# Antibody recognition of Paenibacillus DinB

This site on the damage-inducible protein DinB from Paenibacillus mixes aromatic and aliphatic side chains with acidic and basic ones, mostly on helices and loops. An antibody Fv has to cover the nonpolar surface without leaving the neighbouring charges buried and unpaired. All structures and outcomes here were computed, so they are plausible predictions that no experiment has checked.

Target sequence: MELLLKQYDYIRRTREILFSYCEQIKNVEYITEVKQFGQGAIRGTHFHVAECYAFWLGEFGMGRPCGWREEMIADVAAMRRLFTEVDVLVHEFLERYALNIDIPVEGQFKGYKYAATPLWLFTHTVTHEFHHKGQIATMGRMIGYPPPDLDLIMTNGVVEDNL

Starting Fv: VH: QVQLVQSGAEVKKPGSSVKVSCKASGYTDTLYFMHWVRQAPGQGLEWIGWINAESGKTEYNEKFKGKATITADESTNTAYMELSSLRSEDTAVYYCARDTLFVEGAYWGQGTLVTVSS VL: DIQMTQSPSTLSASVGDRVTITCRSSQSLERYFGSNDLEWYQQKPGKAPKLLIYKAKYRASGVPARFSGSGSGTEFTLTISSLQPDDFATYYCFQTRSTRSTFGQGTKVEVK

Predicted starting complex, target first:
């Protein structure tokens, strides 16, 4: 459990870089559809990341669906606040399954029965976030906002000029 | 727990306006909608609109556009609904309802009876 | 706007009966991961509505186990497995899938 919390902290550090990047985007462009990406706007993809945590860890893992709606998120500042709730959810999930991380949990996805370990569920949500972080970066580039390096290396704390 | 307390019953003449308040107390989340719902005597529930209390953004049932104006004061945790140009068919109980971050937390006010009579 | 149609409009039943109320939506209420943005409310005369079921199938806190919700997409059911005297009331479905929410017209459950 302590190790997974440390790993999650690394994920949050990359998330902060992404938030800072998104704050540079004009809000109208953050919330407006970017054609060719299937999930609409950058806000929509960002919200989908939170929704993945809510579904797999909350509803599937703990029987606690959430009422989060994309329309509640007016801007990046509100998205930051949504992700503080994601943090609460992740900590609750990891604490609940600390002694049972490899024991499968049964649930439903789109009407089908599934079984997955808490380790798998956590891993799925954090890797899903990285997948969509790349999509957000690409969408931002396409609308004229070059993204920074969003890799974990940028969070290591020893990044001085790499000259 | 969140509790919603609405302002008291109102008796109004046709052509006037009324402003109903809905104050939230207890722990409150910043990410929520405040809904307004109407129920005329002997009738079903009718959704009027919502406000995102943080952004001030609103959405209305088309029937109530130009009739209802929903506002919020985040500093006092109070939402308002103003009805203009009151007519006798506006006589109803008006409810506020808070849609919270957790789905099990849909909370309702006690209702405000607005009576429009000459 | 998403239209919500309940059936029946009125239902006569006796204590102990199994009661089934149906709600249909004009568009799917299903989200990407399969959750449905459908709620069931109970209302007694002179009182505010009370949440019974959220996300189509989850009981709200303090709601008796005889209440259950099911369905997905465009068709949803509220079931009361053994009607109790306290259950004579009007029931509403409510969708939040769209930015403009809508109620069904209501189903009154009354004593036979």
């Amino acid at each position: 459990m302590e190790l997974l919390l440390k790993q999650y902290d690394y994920i949050r550090r990359t998330r902060e870089i992404l938030f800072s990047y998104c704050e540079q985007i004009k809000n109208v462009e953050y919330i407006t559809e970017v054609k060719q990406f299937g999930q609409g706007a950058i806000r929509g993809t960002h919200f989908h990341v939170a929704e993945c945590y809510a579904f797999w860890l909350g509803e599937f893992g703990m029987g606690r669906p959430c009422g989060w709606r994309e329309e509640m998120i007016a801007d990046v500042a509100a998205m930051r606040r949504l992700f503080t709730e994601v943090d609460v959810l992740v900590h609750e999930f990891l604490e609940r399954y600390a002694l049972n991380i490899d024991i499968p949990v049964e649930g439903q996805f789109k009407g089908y029965k599934y079984a997955a370990t808490p380790l798998w569920l956590f891993t799925h949500t954090v890797t899903h976030e990285f997948h969509h972080k790349g999509q957000i970066a690409t969408m931002g580039r396409m609308i004229g906002y070059p993204p920074p390096d969003l890799d974990l290396i940028m969070t290591n704390g020893v990044v001085e000029d790499n000259l | 727990q969140v509790q919603l307390v609405q302002s008291g019953a109102e008796v109004k003449k046709p052509g006037s306006s009324v402003k109903v308040s809905c104050k939230a107390s207890g722990y409150t989340d910043t990410l929520y909608f405040m809904h307004w719902v109407r129920q005329a005597p002997g009738q079903g529930l009718e959704w009027i609109g919502w406000i995102n209390a943080e952004s001030g953004k609103t959405e209305y049932n088309e029937k109530f556009k130009g009739k209802a104006t929903i506002t919020a004061d985040e500093s006092t945790n109070t939402a308002y609904m103003e009805l203009s140009s009151l007519r006798s068919e506006d006589t109803a109980v008006y409810y506020c309802a808070r849609d919270t971050l957790f789905v099990e937390g849909a909370y309702w006010g006690q209702g405000t009876l607005v009576t429009v009579s000459s | 706007d998403i239209q919500m149609t309940q059936s029946p409009s009125t239902l006569s039943a006796s204590v102990g009966d199994r009661v089934t109320i149906t709600c249909r939506s004009s568009q799917s209420l299903e989200r990407y991961f399969g959750s449905n943005d459908l709620e069931w409310y109970q209302q007694k005369p002179g009182k505010a509505p009370k949440l019974l079921i959220y996300k189509a199938k989850y009981r709200a806190s303090g709601v008796p186990a005889r209440f259950s919700g099911s369905g997905s997409g465009t068709e949803f059911t509220l079931t009361i497995s053994s009607l109790q005297p306290d259950d004579f009331a009007t029931y509403y479905c409510f969708q939040t899938r769209s930015t403009r929410s809508t109620f069904g017209q209501g189903t009154k459950v009354e004593v036979k």

Numbering is sequential along each chain and follows no antibody scheme. Each mutant was compared with the template, the best design up to that point.

1. Heavy-chain T100L was paired with light-chain Y58K. T100 in CDR-H3 had grazed target G67, while Y58 in CDR-L2 had hydrogen-bonded to target E59 and rested against E59 and P65. Predicted affinity fell sharply. No reliable pose emerged, possibly because lysine could not replace the tyrosine ring, although either edit could have been responsible.

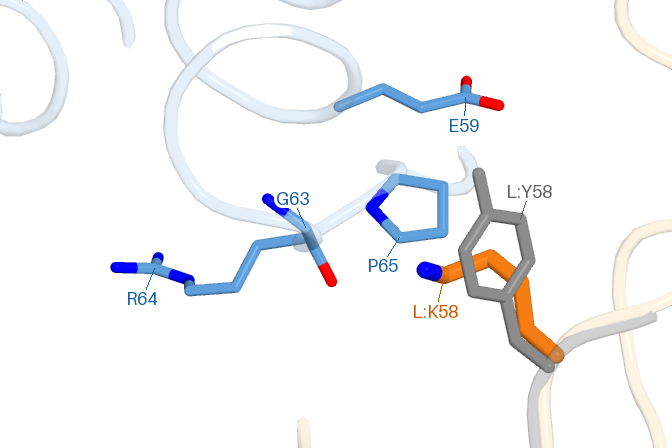
Light-chain Y58K, laid onto the template's pose, near target E59, G63, R64 and P65, with the old side chain gray, the new one orange and target residues blue. Here and below, any dashes link polar atoms that lie close in one sampled model; only those that persist from model to model count as bonds in the text.

2. This mutant combined heavy-chain L31P in CDR-H1 and S55H in CDR-H2. L31 had lightly touched target M72, A78, R81 and L82, and S55 had brushed target A74. It ranked far lower and could not be placed with confidence. Such light contacts hardly explain the loss, but proline may have distorted the loop.

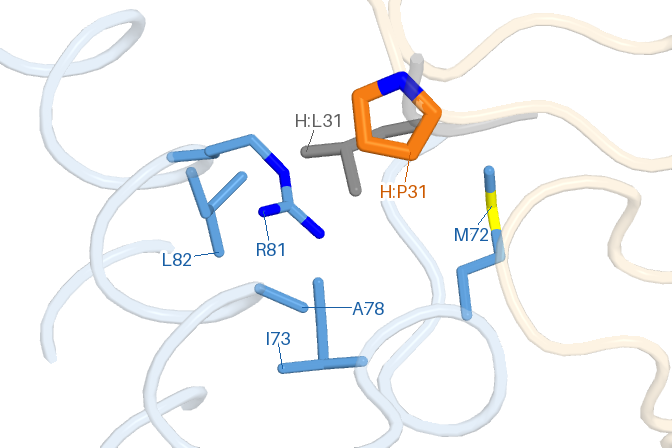
Heavy-chain L31P near target M72, I73, A78, R81 and L82.

3. Heavy-chain L101D accompanied light-chain F33L. L101 in CDR-H3 had lain against target W68 and E85, with a backbone hydrogen bond to G67. F33 in CDR-L1 had nestled among target H48, E51, C52, F55 and F109. The pair was predicted to be severely damaging, and the pose became uncertain. Aspartate may have repelled target E85, and leucine may have underfilled the aromatic pocket.

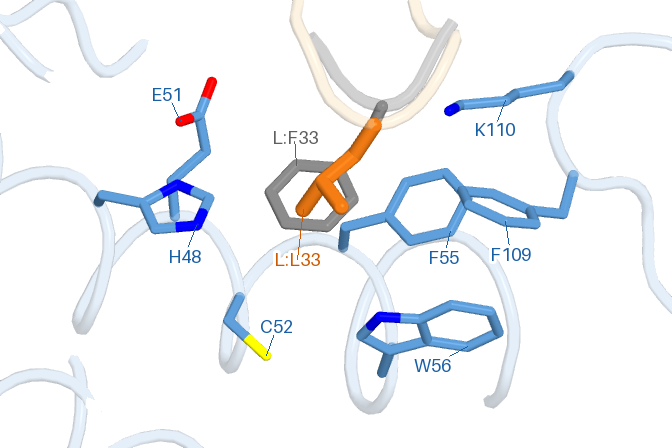
Light-chain F33L among target H48, E51, C52, F55 and F109.

4. The edits were heavy-chain F102S and light-chain Y32E. F102 in CDR-H3 had skimmed target E85, while Y32 in CDR-L1 had leaned on target H48 and made a backbone hydrogen bond to K110. Predicted binding was improved, and both edits entered the template. S102 made no lasting contact. E32 kept the tyrosine's contacts and added a hydrogen bond to target H48, which perhaps outweighed the nearby like charge of target E51. Neither edit was tested alone.

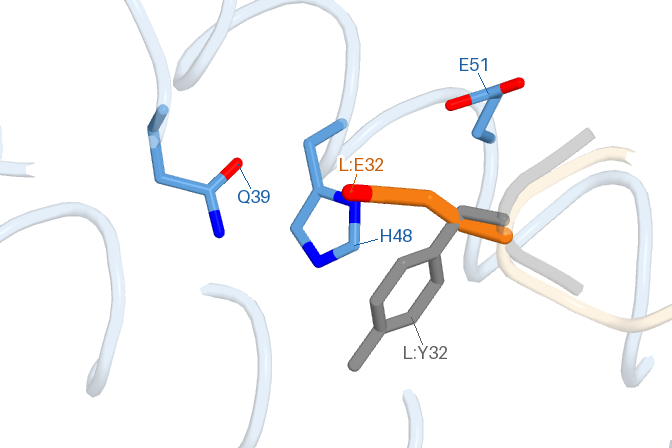
Light-chain Y32E beside target Q39, H48 and E51.

5. Light-chain R31E and F33M both altered CDR-L1, where R31 had formed a salt bridge with target E51 and F33 had occupied the aromatic pocket. Predicted affinity decreased steeply. No dependable pose was found. The reversed charge probably opposed target E51, and flexible methionine may have been a poor substitute for a flat ring.

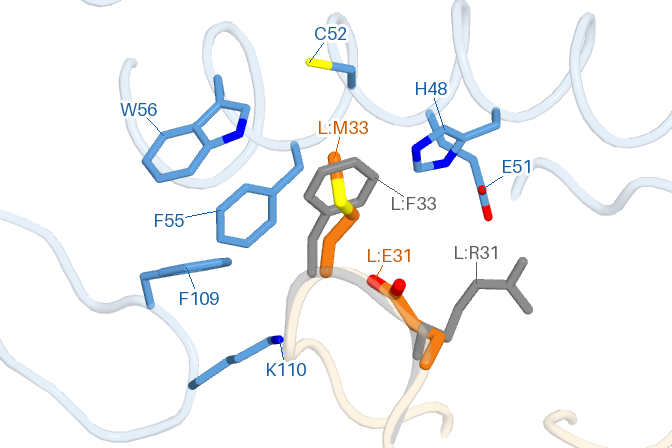
Light-chain R31E and F33M with target H48, E51, C52, F55 and F109.

6. Heavy-chain L101W enlarged a residue that had packed against target W68 and E85. Predicted binding was essentially unchanged, so the template stayed. Tryptophan reached target G67, W68, M72, I73 and L82, but heavy-chain L31 lost target I73 and light-chain F33 lost target F109. The gains and losses may have cancelled.

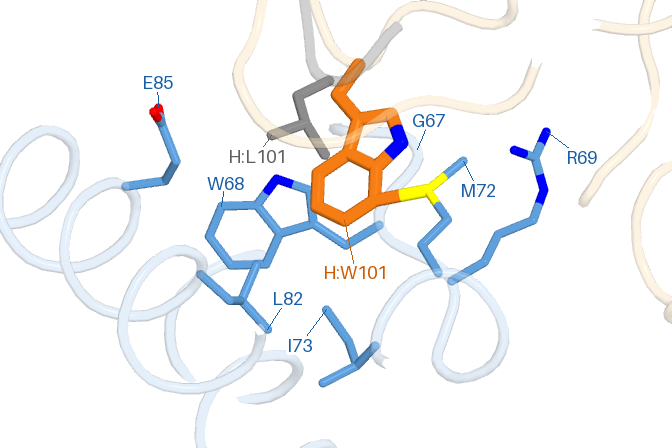
Heavy-chain L101W among target G67, W68, M72, I73, L82 and E85.

7. Heavy-chain T30W replaced a CDR-H1 residue that had only just reached target R81. The edit was predicted to be tolerated, without clear gain, and was not kept. The ring covered target A78, R81 and L82, while heavy-chain L31 exchanged target R81 and L82 for M72. Tryptophan apparently took over surface that its neighbour had already covered.

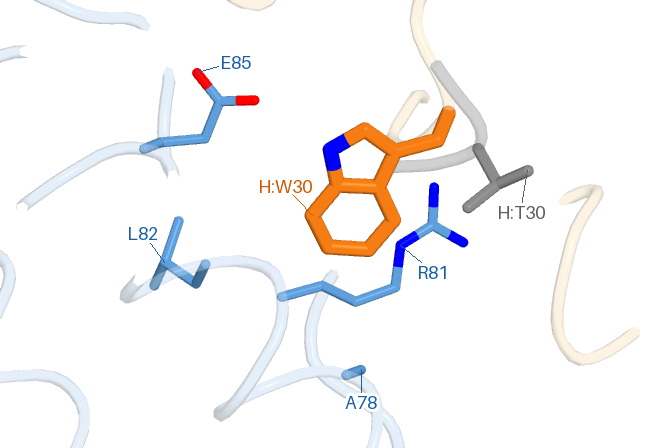
Heavy-chain T30W near target A78, R81, L82 and E85.

8. Heavy-chain L31F came with heavy-chain E54H. L31 had contacted target I73, R81 and L82, and E54 in CDR-H2 had made a salt bridge with R81. The mutant ranked lower. Phenylalanine kept the leucine's partners, whereas histidine held no steady contact, which suggests that the missing salt bridge was the cost.

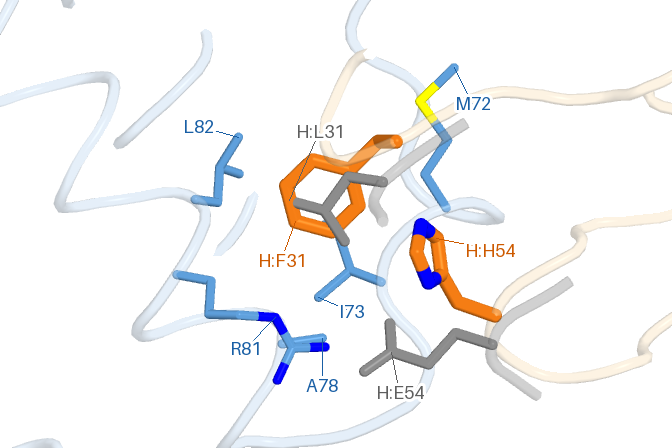
Heavy-chain L31F and E54H with target M72, I73, A78, R81 and L82.

9. Heavy-chain D99N and light-chain T96S changed two partners of target R69. D99 in CDR-H3 had supplied a salt bridge, and T96 in CDR-L3 a hydrogen bond and packing. Predicted binding was reduced. Asparagine made no stable contact, serine scarcely reached the arginine, and heavy-chain L31 lost target I73. Though conservative in shape, the edits probably left the arginine's charge poorly compensated.

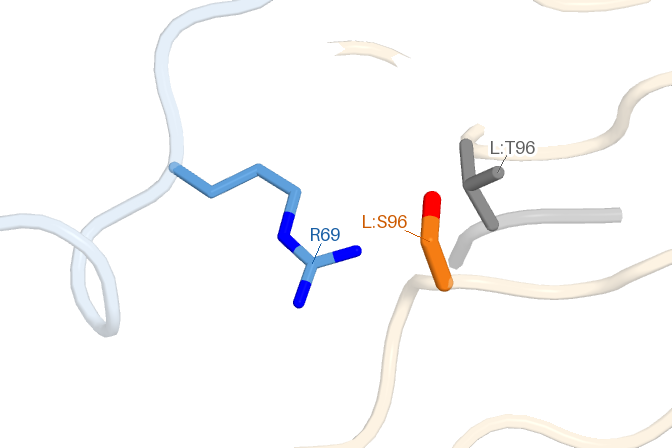
Light-chain T96S beside target R69.

10. Heavy-chain F33W was combined with light-chain F33A. The heavy-chain ring, in CDR-H1, had touched target R69, E71 and M72, and the light-chain ring had sat in the aromatic pocket. Predicted affinity fell greatly, and the complex could not be modelled reliably. Alanine presumably left the pocket empty, and tryptophan may also have crowded the target loop.

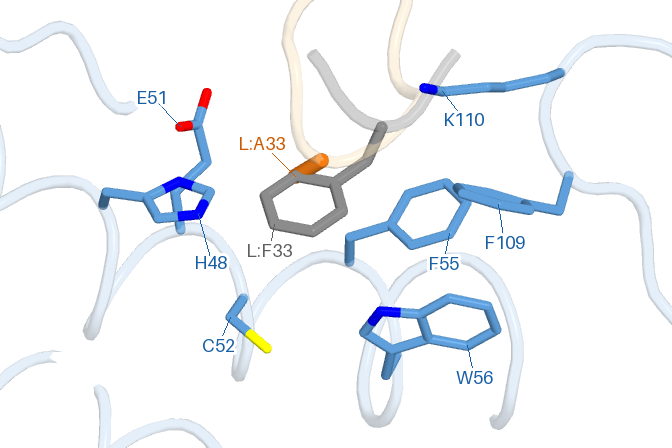
Light-chain F33A among target H48, E51, C52, F55 and F109.

11. Heavy-chain D99W and light-chain Y54W replaced, respectively, the acid paired with target R69 and a framework residue resting on target P65. This mutant ranked much lower. W99 lay against target R69, and W54 against target P65 and C66. The pose shifted, bringing light-chain E39 into a salt bridge with target R69, while CDR-H1 lost contact with target I73, L82 and R69. The added bulk seems to have displaced useful heavy-chain packing.

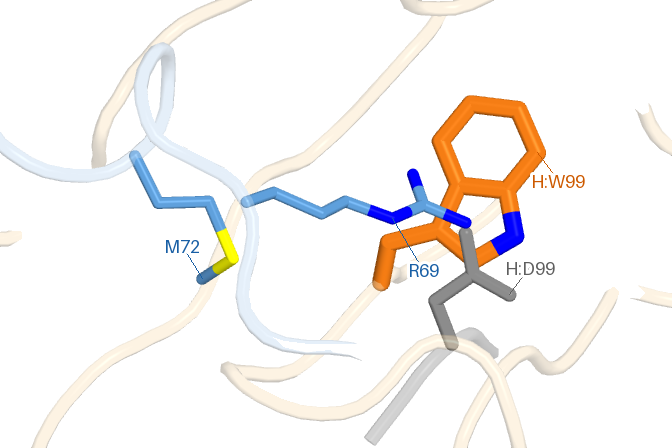
Heavy-chain D99W near target R69 and M72.

12. Heavy-chain L31A and N52R were made together. L31 had packed against target I73, R81 and L82, and N52 in CDR-H2 had hydrogen-bonded to the backbone of target M72. Predicted binding was greatly reduced, with no trustworthy pose. Arginine may have been too long for that close approach, and alanine would have offered less packing.

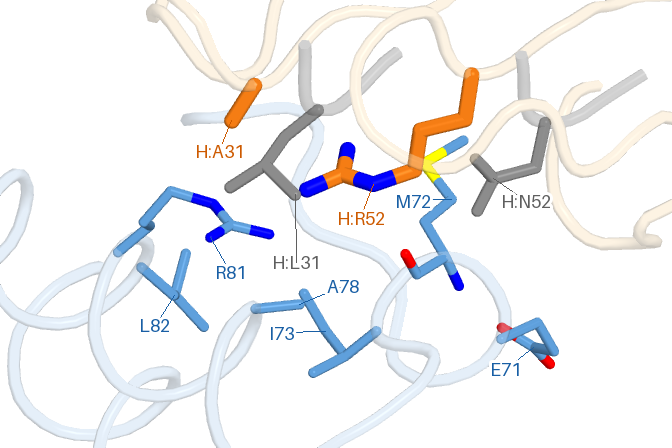
Heavy-chain L31A and N52R with target E71, M72, I73, A78, R81 and L82.

13. Heavy-chain Y32T joined heavy-chain E54L. Y32 in CDR-H1 had made marginal contact with target M72, and E54 had paired with target R81. The combination was predicted to be highly damaging. Its placement was unresolved, but leucine cannot form a salt bridge, so the result fitted the reading of mutant 8. Losing the tyrosine may also have unsettled its loop.

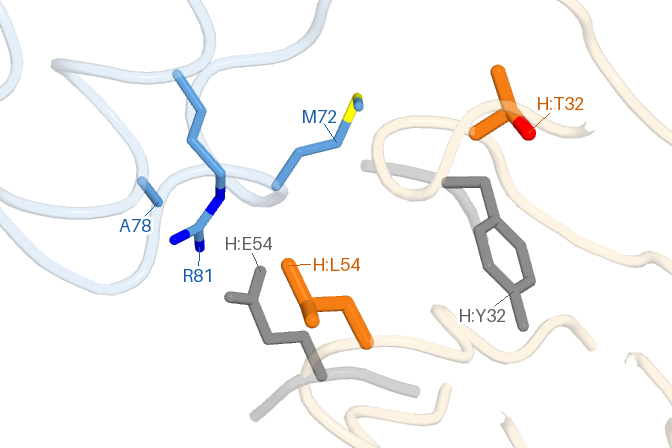
Heavy-chain Y32T and E54L near target M72, A78 and R81.

14. Light-chain S101D changed a CDR-L3 residue that had no consistent target contact. Predicted affinity rose, and the mutant became the template. The aspartate formed a salt bridge with target R69, which also gained a hydrogen bond from the backbone of light-chain S98. Elsewhere, heavy-chain T30 gained a hydrogen bond to target R81, and light-chain F33 lost target F109. Fuller pairing of target R69 was the likely benefit of this lone edit.

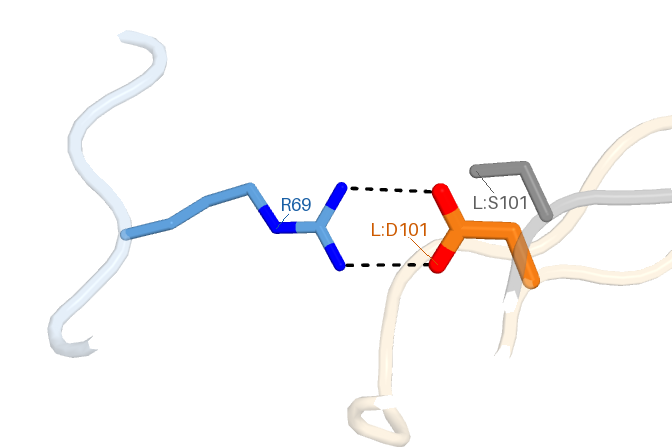
Light-chain S101D beside target R69.

15. Heavy-chain F33L was paired with light-chain T99K. F33 had lain across target R69, E71 and M72, and T99 in CDR-L3 had touched target E71. The pair was predicted to be advantageous and was carried into the template. Leucine kept the ring's partners, while lysine only grazed target R69 and E71. Heavy-chain T30, L31 and E54 gained packing against target R81, A78 and A74, respectively. The smaller side chain may have let the heavy chain settle closer, though the edits were not separated.

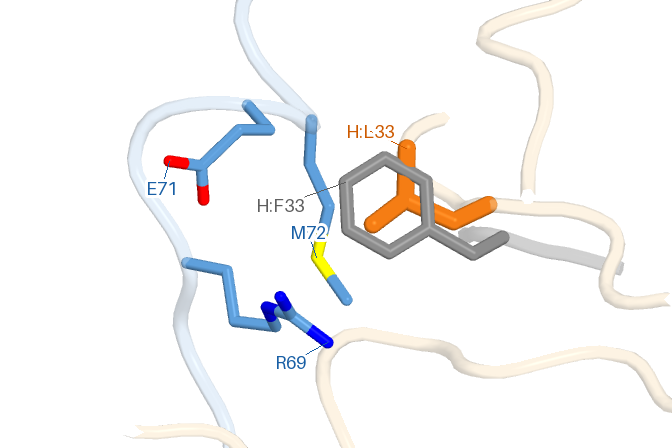
Heavy-chain F33L with target R69, E71 and M72.

16. Heavy-chain L31Q accompanied light-chain Y54K. L31 had contacted target I73, A78, R81 and L82, and Y54 had rested on target P65. Predicted binding was about the same, and the template was retained. Glutamine packed against and hydrogen-bonded to target A78 and R81, using the backbone of A78, while lysine found no steady partner. The backbone hydrogen bond of heavy-chain L101 moved from target G67 to W68. New polar contacts may have offset the lost packing.

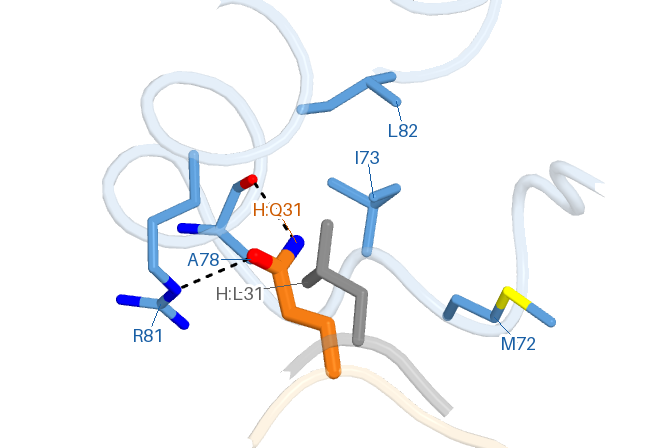
Heavy-chain L31Q near target M72, I73, A78, R81 and L82.

The best design was mutant 15, which ranked far higher than the starting Fv and had a confidently predicted interface. It carried heavy-chain F33L and F102S with light-chain Y32E, T99K and S101D.

Final Fv: VH: QVQLVQSGAEVKKPGSSVKVSCKASGYTDTLYLMHWVRQAPGQGLEWIGWINAESGKTEYNEKFKGKATITADESTNTAYMELSSLRSEDTAVYYCARDTLSVEGAYWGQGTLVTVSS VL: DIQMTQSPSTLSASVGDRVTITCRSSQSLEREFGSNDLEWYQQKPGKAPKLLIYKAKYRASGVPARFSGSGSGTEFTLTISSLQPDDFATYYCFQTRSKRDTFGQGTKVEVK

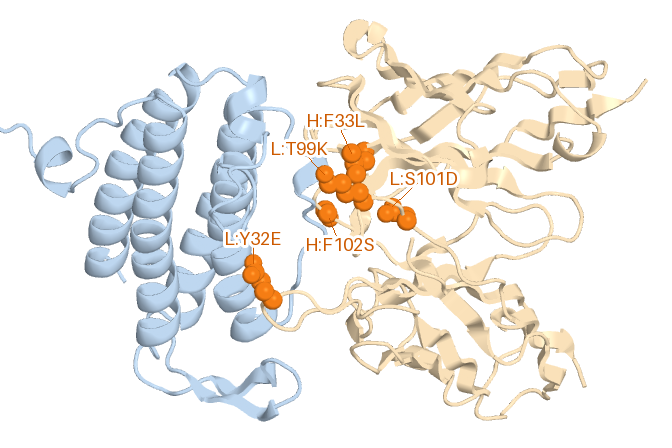
The whole final complex, with the target pale blue, the binder pale orange and side chains that differ from the start as orange spheres.

The predictions favored acidic partners for the target's arginines: heavy-chain D99 and light-chain D101 for target R69, and heavy-chain E54 for target R81. They also favored phenylalanine at light-chain 33, in the pocket around target H48 and F55. Beside it, light-chain R31 paired with target E51 and light-chain E32 hydrogen-bonded to target H48. Leucines at heavy-chain 31, 33 and 101 supplied nonpolar packing, while heavy-chain N52 hydrogen-bonded to the target backbone and light-chain Y58 to target E59.

Tryptophan at heavy-chain 30 or 101 brought no predicted gain, and polar residues at heavy-chain 31 and light-chain 54 were tolerated together. The predictions argued against removing the acids at heavy-chain 54 and 99 or the ring at light-chain 33. More tentatively, they disfavored proline at heavy-chain 31, arginine at heavy-chain 52, glutamate at light-chain 31 and lysine at light-chain 58. All these cautions came from paired edits, so each residue's share remained uncertain.